# Shaping a minibinder against the UPF0262 protein ELI_10965

The target is ELI_10965, a UPF0262 family protein from Erythrobacter litoralis. The site is mostly helical, with tyrosines and aliphatic side chains bordered by acidic residues and arginines.

Target sequence, possibly one domain of the protein: MAQHRISHISLDENTILWRNADIEQERRVAIYDLIEENTFKPVRSNAAGHTGPYRLHLSVQDGRLAMDIRDRDDEELEMLILGLARFRRPIREYFAICDSYYQAIRKATPSEIETIDMARRGVHNHAAELLIERLEGKVETDFPTARRLFTLICVLHIKG

Starting binder, 76 residues in three helices: SEEEEERIFEKYRRQLFNLFMQQDRMSLEELAESLEKVLEDAEKELPPELFAIIRNAANILLAAGRKRYEEDAASQ

Folding the sequences together gives this model.
């Protein structure tokens, strides 16, 4: 009975600072939505006979994403290390969008909200495409899952 | 107090921010229900001037959602 999905996800607490309530709330929603429905099939683990569900731990070190993939008993299955250089701009744009939305609503400039929304969709779509590309041959996933994982990658880039 | 009003305003701004960021994962009906709930709660806690800001932003989010729904249907 294959369950190629993430059933639990954790973020490295050492790289997360809870100074921005917007980002903290976004983190909680992204994790909830991701766990509720996702597609995540690690290629090597599946070839070795593992059928999920998977536990995933995410961390960032030296500009690289570490995806520690484990089975339901928390036994390590594989570790994927992905360079994040191509994500620098999407991550910066994500945080710029958060700031722009805050400014627009506080200044009661509703026309700017529509513009910011178009930018938000563009950033998330582009980042999801990049993530799927970076995971090609390593993890089989879908676009909605990749979009939610991008949000968690952004959360890992919050520094004190 | 002004500090308390600002804290309450930030609470509802964050709820709108959350809906803003996750709206593509929602049907138009789900978005409308969520925004209506925000407005019902906000009206009870915010002075009229601050509530009007939240209401205007929520209406814009809903209007944008309708446009996307209509555009997606037209491209089918």
């Amino acid at each position: 009975m294959a369950q190629h999905r993430i059933s639990h996800i954790s973020l490295d607490e050492n790289t997360i600072l809870w100074r921005n309530a917007d980002i903290e709330q976004e983190r909680r929603v992204a994790i909830y939505d991701l766990i509720e429905e996702n597609t995540f099939k690690p290629v090597r683990s599946n070839a070795a006979g593992h059928t999920g569900p998977y536990r995933l731990h995410l961390s960032v070190q030296d500009g690289r994403l570490a995806m520690d993939i484990r089975d339901r008993d928390d036994e390590e299955l594989e570790m994927l290390i992905l360079g994040l250089a191509r994500f620098r701009r999407p991550i910066r744009e994500y945080f710029a969008i958060c700031d722009s939305y805050y400014q627009a609503i506080r200044k009661a400039t509703p026309s700017e909200i529509e513009t910011i929304d178009m930018a938000r969709r563009g950033v998330h779509n582009h980042a999801a495409e990049l993530l799927i590309e970076r995971l090609e041959g390593k993890v089989e996933t879908d676009f909605p899952t990749a979009r939610r994982l991008f949000t968690l990658i952004c959360v890992l880039h919050i520094k004190g | 107090s002004e500090e308390e009003e600002e804290r309450i305003f930030e609470k509802y701004r964050r709820q709108l921010f959350n809906l803003f960021m996750q709206q593509d994962r929602m049907s138009l009906e789900e978005l409308a229900e969520s925004l209506e709930k925000v407005l019902e709660d906000a009206e009870k806690e915010l002075p009229p001037e601050l509530f009007a800001i939240i209401r205007n932003a929520a209406n814009i989010l809903l209007a944008a959602g309708r446009k996307r729904y209509e555009e997606d249907a037209a491209s089918q």

All structures here are computer models, and every effect on binding is predicted from them rather than measured. Mutations are always in the binder, and each mutant is compared with the working design, meaning the best one so far.

## Helix 1 and the loop after it

The first mutant, Arg13Lys with Arg25Phe, is predicted to bind better. In the loop, Arg25 forms a salt bridge with target Asp33 but sits close to the like charge of target Arg148. Phe25 lies against both and reaches target Thr151, so removing the repulsion may be worth more than the bridge. On helix 1, Lys13 still touches target Tyr102 and Ile105 but gives up a salt bridge to target Asp22. Neither mutation is tested alone, and both carry forward.

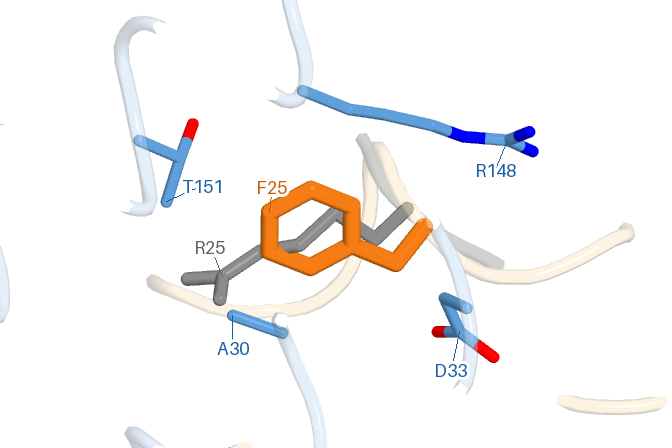
Arg25Phe near target Ala30, Asp33, Arg148 and Thr151, with the old binder laid onto the new pose, the old side chain gray, the new one orange and target residues blue. Throughout, dashed lines are the polar contacts of just the one model drawn; some don't hold up in repeat predictions, and the text doesn't count them.

Combining Phe9Tyr, Asp24Glu, Ile60Thr and Asp72Tyr gives a poorer predicted binder. The pose shifts, although Glu24 keeps the salt bridges to target Arg120 and Arg147. Tyr9 adds a hydrogen bond to the backbone of target Arg106, and Tyr72 reaches target Pro144. The smaller, more polar Thr60 loses contact with target Ala108 and Thr109, which is one possible cost.

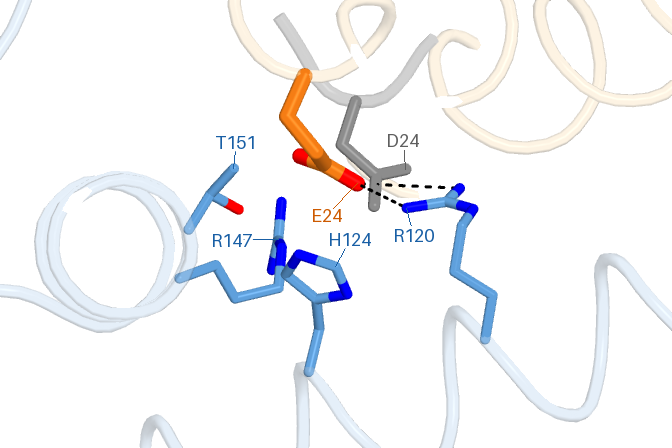
Asp24Glu beside target Arg120, His124, Arg147 and Thr151.

Phe20Thr with Gln22Ile comes out behind in the prediction. The Phe20 ring spans target Cys98, Tyr101, Ile116, Asp117 and Arg120. Threonine gains a hydrogen bond to target Tyr102 but no longer reaches the helix carrying Ile116, Asp117 and Arg120. Since Ile22 keeps the contact with target Val29 and adds Glu26, the missing ring is the likelier cause.

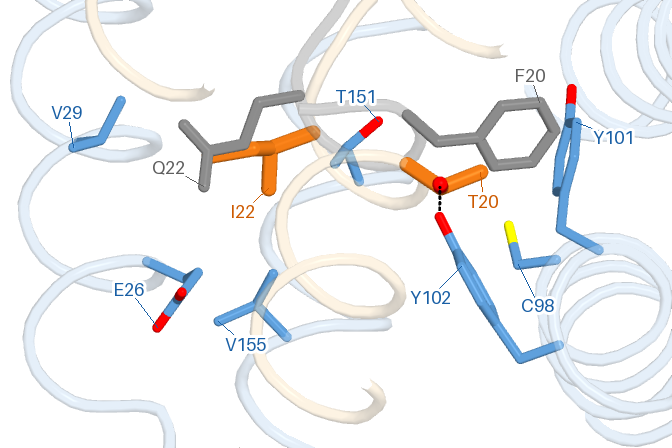
Phe20Thr and Gln22Ile among target Glu26, Val29, Cys98, Tyr101 and Tyr102.

Together, Glu10Leu and Phe25Gln are predicted to weaken binding greatly. Leucine cannot make the hydrogen bond from Glu10 to target Tyr102, and glutamine replaces the ring beside target Asp33, Arg148 and Thr151. The model cannot place this mutant reliably, so we know what is removed but not what replaces it.

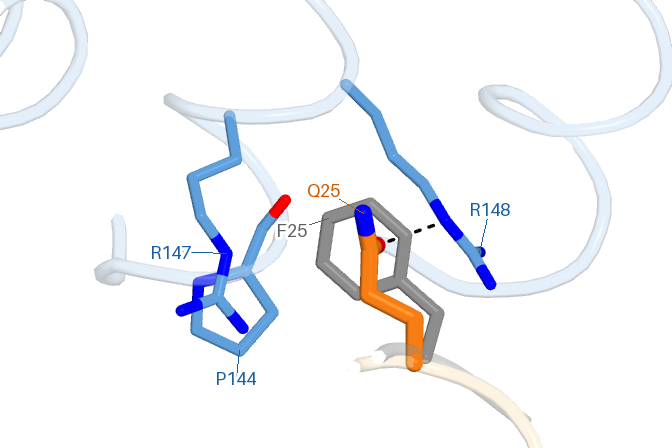
Phe25Gln with target Pro144, Arg147 and Arg148, the old binder laid onto the new pose.

## Helix 3 and the loop

A mutant carrying Phe9Trp, Phe25Glu, Ala57Trp and Ile60Ser is a far poorer predicted binder. Its placement is uncertain, leaving only the old contacts to reason from. Tryptophan may crowd the spot where Ala57 meets target Ile105, serine offers little to cover target Pro110 and Ile113, and Glu25 would bring a negative charge toward target Asp33.

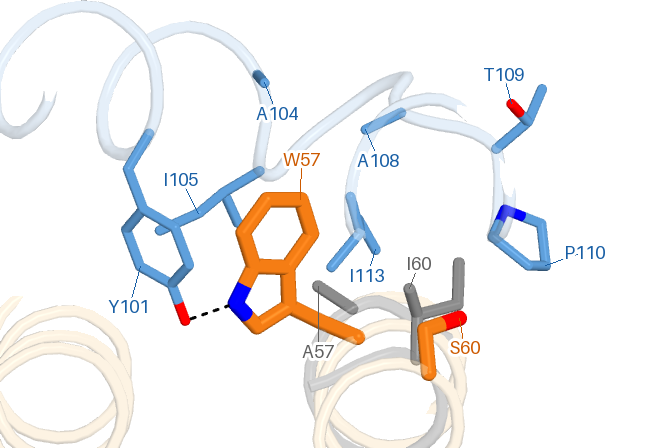
Ala57Trp and Ile60Ser with target Tyr101, Ile105, Ala108, Pro110 and Ile113.

Phe25Arg plus Arg68Met falls far behind in the prediction, again without a dependable pose. Methionine should relieve the repulsion between Arg68 and target Arg120 and Arg121, but any such gain is outweighed. The starting design does dock with Arg25, so that reversion may not explain the whole drop.

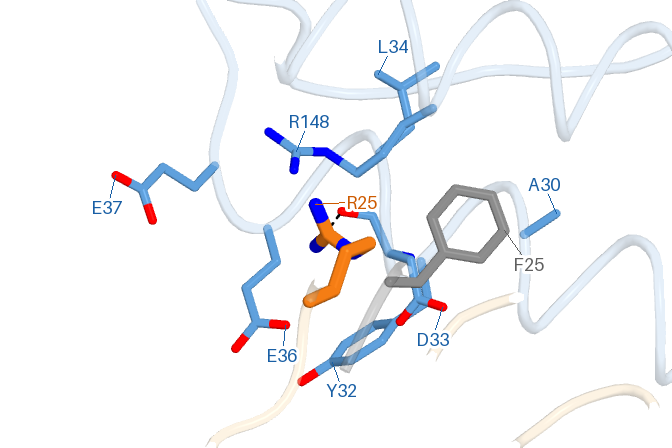
Phe25Arg with target Tyr32, Asp33, Glu36, Glu37 and Arg148.

With Glu43Lys and Ala64Leu, the design is predicted to bind far better. Ala64 only grazes target Asp117, whereas leucine extends to target Ile113 and Glu114, plausibly filling space beside helix 3. Position 43, on helix 2, has no stable target contact before or after. That points to Leu64, though an indirect effect of the charge reversal is possible. Both join the working design.

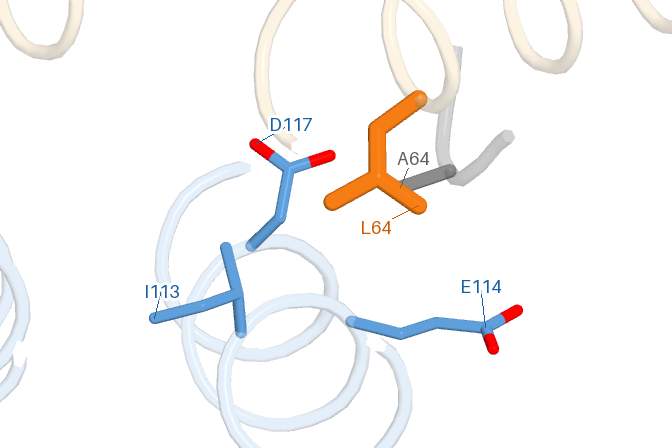
Ala64Leu beside target Ile113, Glu114 and Asp117.

## The face formed by helices 1 and 3

The set Phe9Leu, Phe17Val, Gln22Arg and Gln23Tyr comes out ahead in the prediction. In a shifted pose, Arg22 trades a contact with target Val155 for one with Val29 and a salt bridge to Asp33. That target acid thus regains a positive partner while Phe25 stays in place. Tyr23 keeps the hydrogen bond to target Asp117 and adds one to Arg120. Val17 still meets target Cys98 and Tyr102, exchanging Asp99 for Tyr101, while Leu9 only brushes target Arg106. The new polar contacts may explain the gain, and all four mutations are kept.

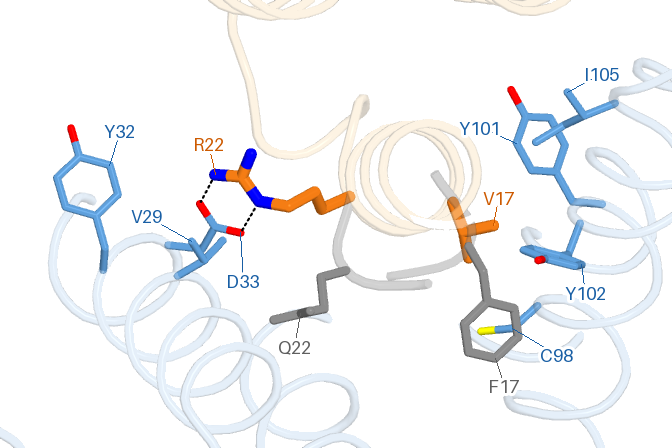
Phe17Val and Gln22Arg with target Val29, Asp33, Cys98, Tyr101 and Tyr102.

Lys13Phe, Asp24Ala, Leu50Tyr and Leu64His are jointly predicted to weaken binding. Ala24 gives up the salt bridges to target Arg120 and Arg147, the most obvious loss. Phe13 keeps the contacts with target Tyr102 and Ile105, His64 hydrogen-bonds to target Asp117, and Tyr50 finds no lasting partner, but their separate effects are unknown.

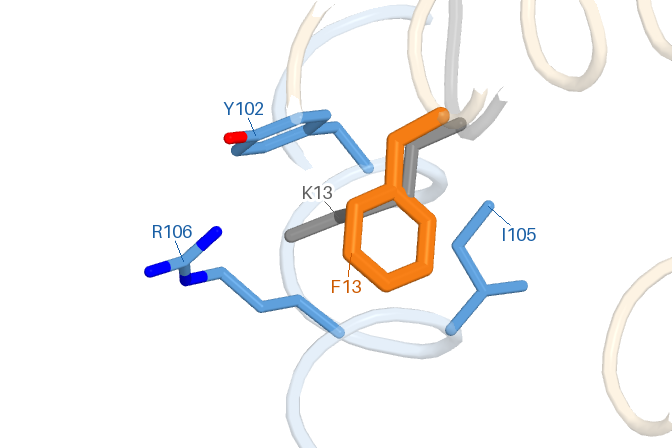
Lys13Phe next to target Tyr102, Ile105 and Arg106.

Lys13Ile with Lys67Asn leaves predicted binding about the same. Ile13 keeps the lysine's neighbors and removes a positive charge near target Arg106, while Asn67 loses a salt bridge to target Glu114. These effects may cancel, or both may be small. The working design keeps its lysines.

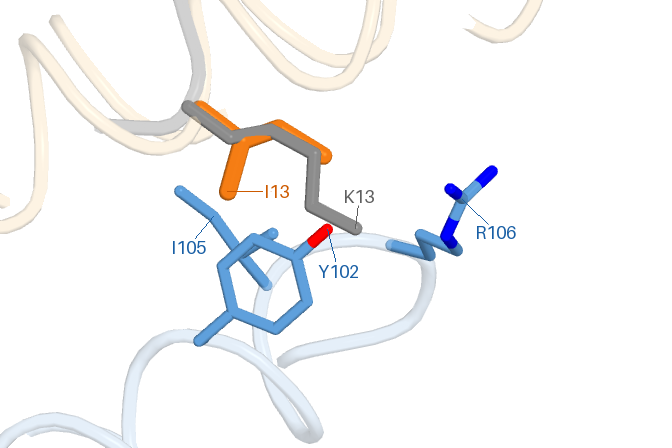
Lys13Ile next to target Tyr102, Ile105 and Arg106.

The mutant with Leu16Trp and Leu64Asn is predicted to bind far worse. Trp16 reaches beyond target Ile105 to Tyr101 and Ile113, and Asn64 replaces a nonpolar contact with a hydrogen bond to target Asp117. However, Phe20 loses touch with target Ile116 and Arg120, and Tyr23 loses its hydrogen bond to that arginine. The bulky indole may be prying its neighbors away, or asparagine may cover the surface less well than leucine.

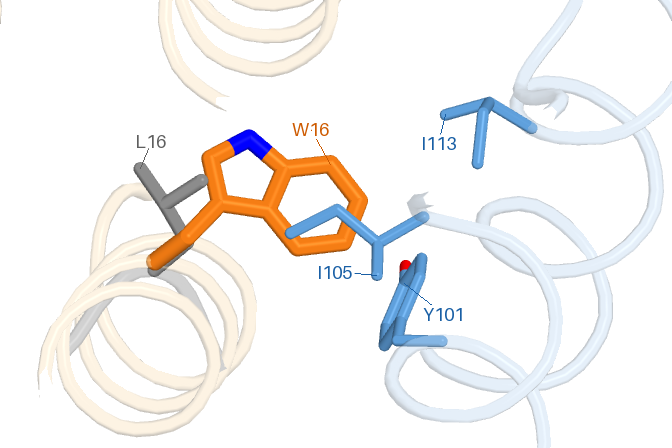
Leu16Trp among target Tyr101, Ile105 and Ile113.

Phe20Tyr and Met21Tyr make a poorer predicted binder. Tyr20 keeps the ring's contacts and adds hydrogen bonding to target Asp117. Tyr21 bonds to target Glu26 and touches Tyr94 and Thr151, but abandons the methionine's contacts with target Ile97, Cys98 and Arg120. A flexible nonpolar chain may fit there better. Buried hydroxyls must also shed water, so extra hydrogen bonds need not be a net gain.

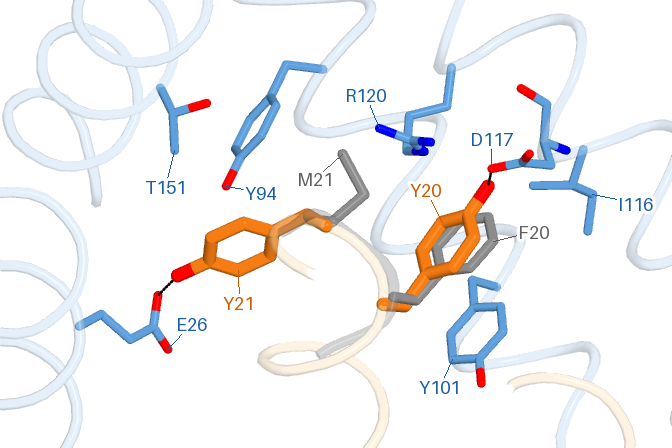
Phe20Tyr and Met21Tyr with target Glu26, Tyr94, Tyr101, Asp117 and Arg120.

## Helix 1 and the charged edges of the site

Pairing Arg22Gln with Arg68Asn puts the design behind in the prediction. Gln22 touches target Leu34 instead of pairing with Asp33. Asn68 turns a repulsion with target Arg121 into a hydrogen bond, but forfeits the salt bridges that Arg68 now makes to target Glu114 and Asp117. Losing charge pairs at both edges is a plausible explanation.

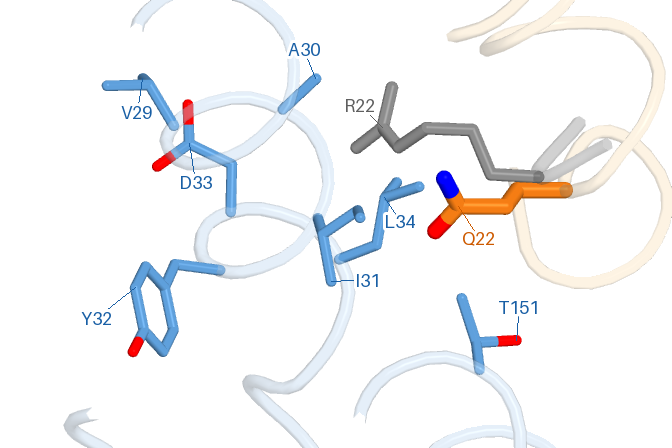
Arg22Gln near target Val29, Tyr32, Asp33 and Leu34.

Next, Lys13Arg, Arg22Gln, Phe25Arg and Leu64Ile together are predicted to weaken binding. Arg25 takes over the salt bridge to target Asp33 but again sits near target Arg148, while Gln22 hydrogen-bonds to target Tyr94. Arg13 remains close to target Arg106, and Ile64 touches target Ile113 and Glu114 rather than Asp117. Position 22 looks like the better home for the positive charge, though the other mutations blur the comparison.

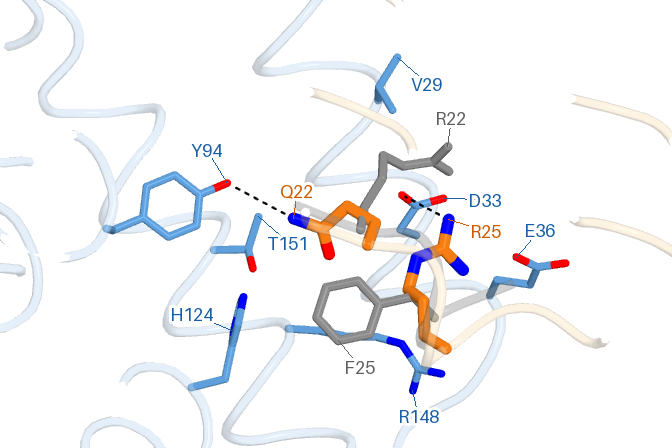
Phe25Arg and Arg22Gln with target Val29, Asp33, Tyr94, Arg148 and Thr151.

Arg22Asn with Leu64His is predicted to bind worse. Asn22 hydrogen-bonds to target Tyr32 and His64 to target Asp117. Meanwhile the salt bridge to target Asp33 disappears, as does the one from Arg68 to target Glu114. The new hydrogen bonds apparently do not make up the difference.

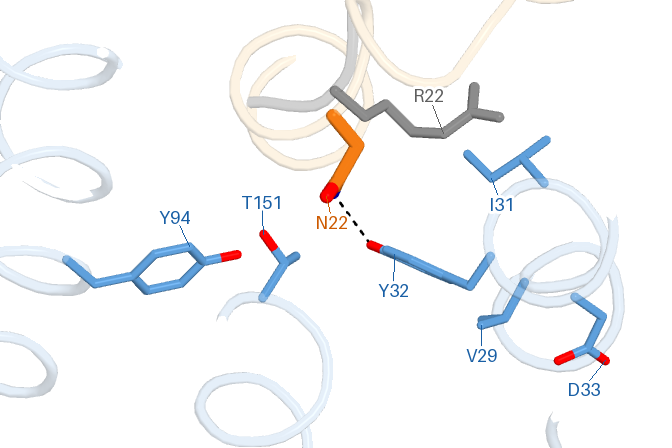
Arg22Asn near target Val29, Tyr32, Asp33 and Tyr94.

Val17Leu and Lys67His come out about level in the prediction. Leu17 stays against target Cys98 and Tyr101 but leaves Tyr102, and His67 keeps only a faint contact with target Glu114. As with Asn67, losing this salt bridge brings no clear net penalty, suggesting that it contributes little. Neither mutation is kept.

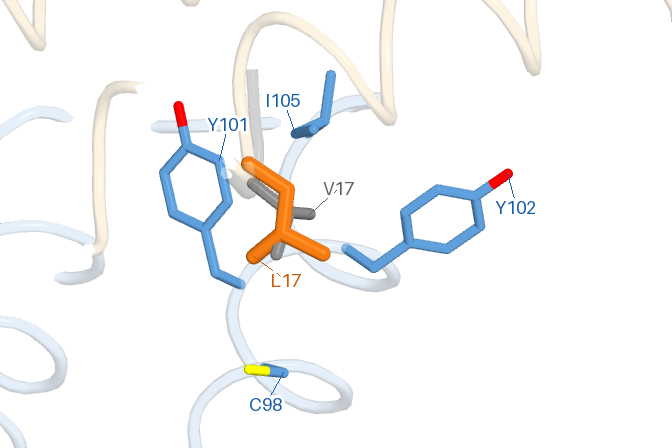
Val17Leu among target Cys98, Tyr101, Tyr102 and Ile105.

## The interface as a whole

The best design carries Phe9Leu, Arg13Lys, Phe17Val, Gln22Arg, Gln23Tyr, Arg25Phe, Glu43Lys and Ala64Leu. It is predicted to bind far better than the start, and its interface is modelled with confidence.

Final sequence: SEEEEERILEKYKRQLVNLFMRYDFMSLEELAESLEKVLEDAKKELPPELFAIIRNAANILLALGRKRYEEDAASQ

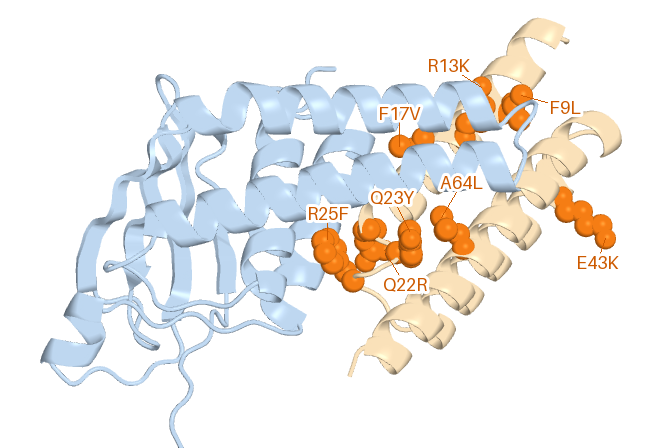
The whole final complex, with the target pale blue, the binder pale orange and side chains that differ from the start as orange spheres.

Every mutant changes several residues, so preferences at single positions remain inferences. The predictions favor a nonpolar center on helix 1, with Leu16, Val17 or Leu17, Phe20 and Met21 covering the target surface from Tyr94 to Ile105 and across to Ile116 and Arg120. Beyond it, they favor Arg22 for target Asp33, Tyr23 for target Asp117 and Arg120, Asp24 for target Arg120 and Arg147, and an uncharged ring at position 25 beside target Arg148. On helix 3, the favored pattern is a small Ala57, aliphatic Ile60 and Leu64, and Arg68 facing target Glu114 and Asp117. Binder positions 13 and 67 appear more tolerant.

The predictions argue against replacing Phe25 with a polar or charged residue, shrinking Phe20, putting tryptophan at 16 or 57, making 60 or 64 polar, and removing the charges at 22 and 24. Above all, they favor keeping the nonpolar center and its neighboring salt bridges intact over trading them for extra hydrogen bonds.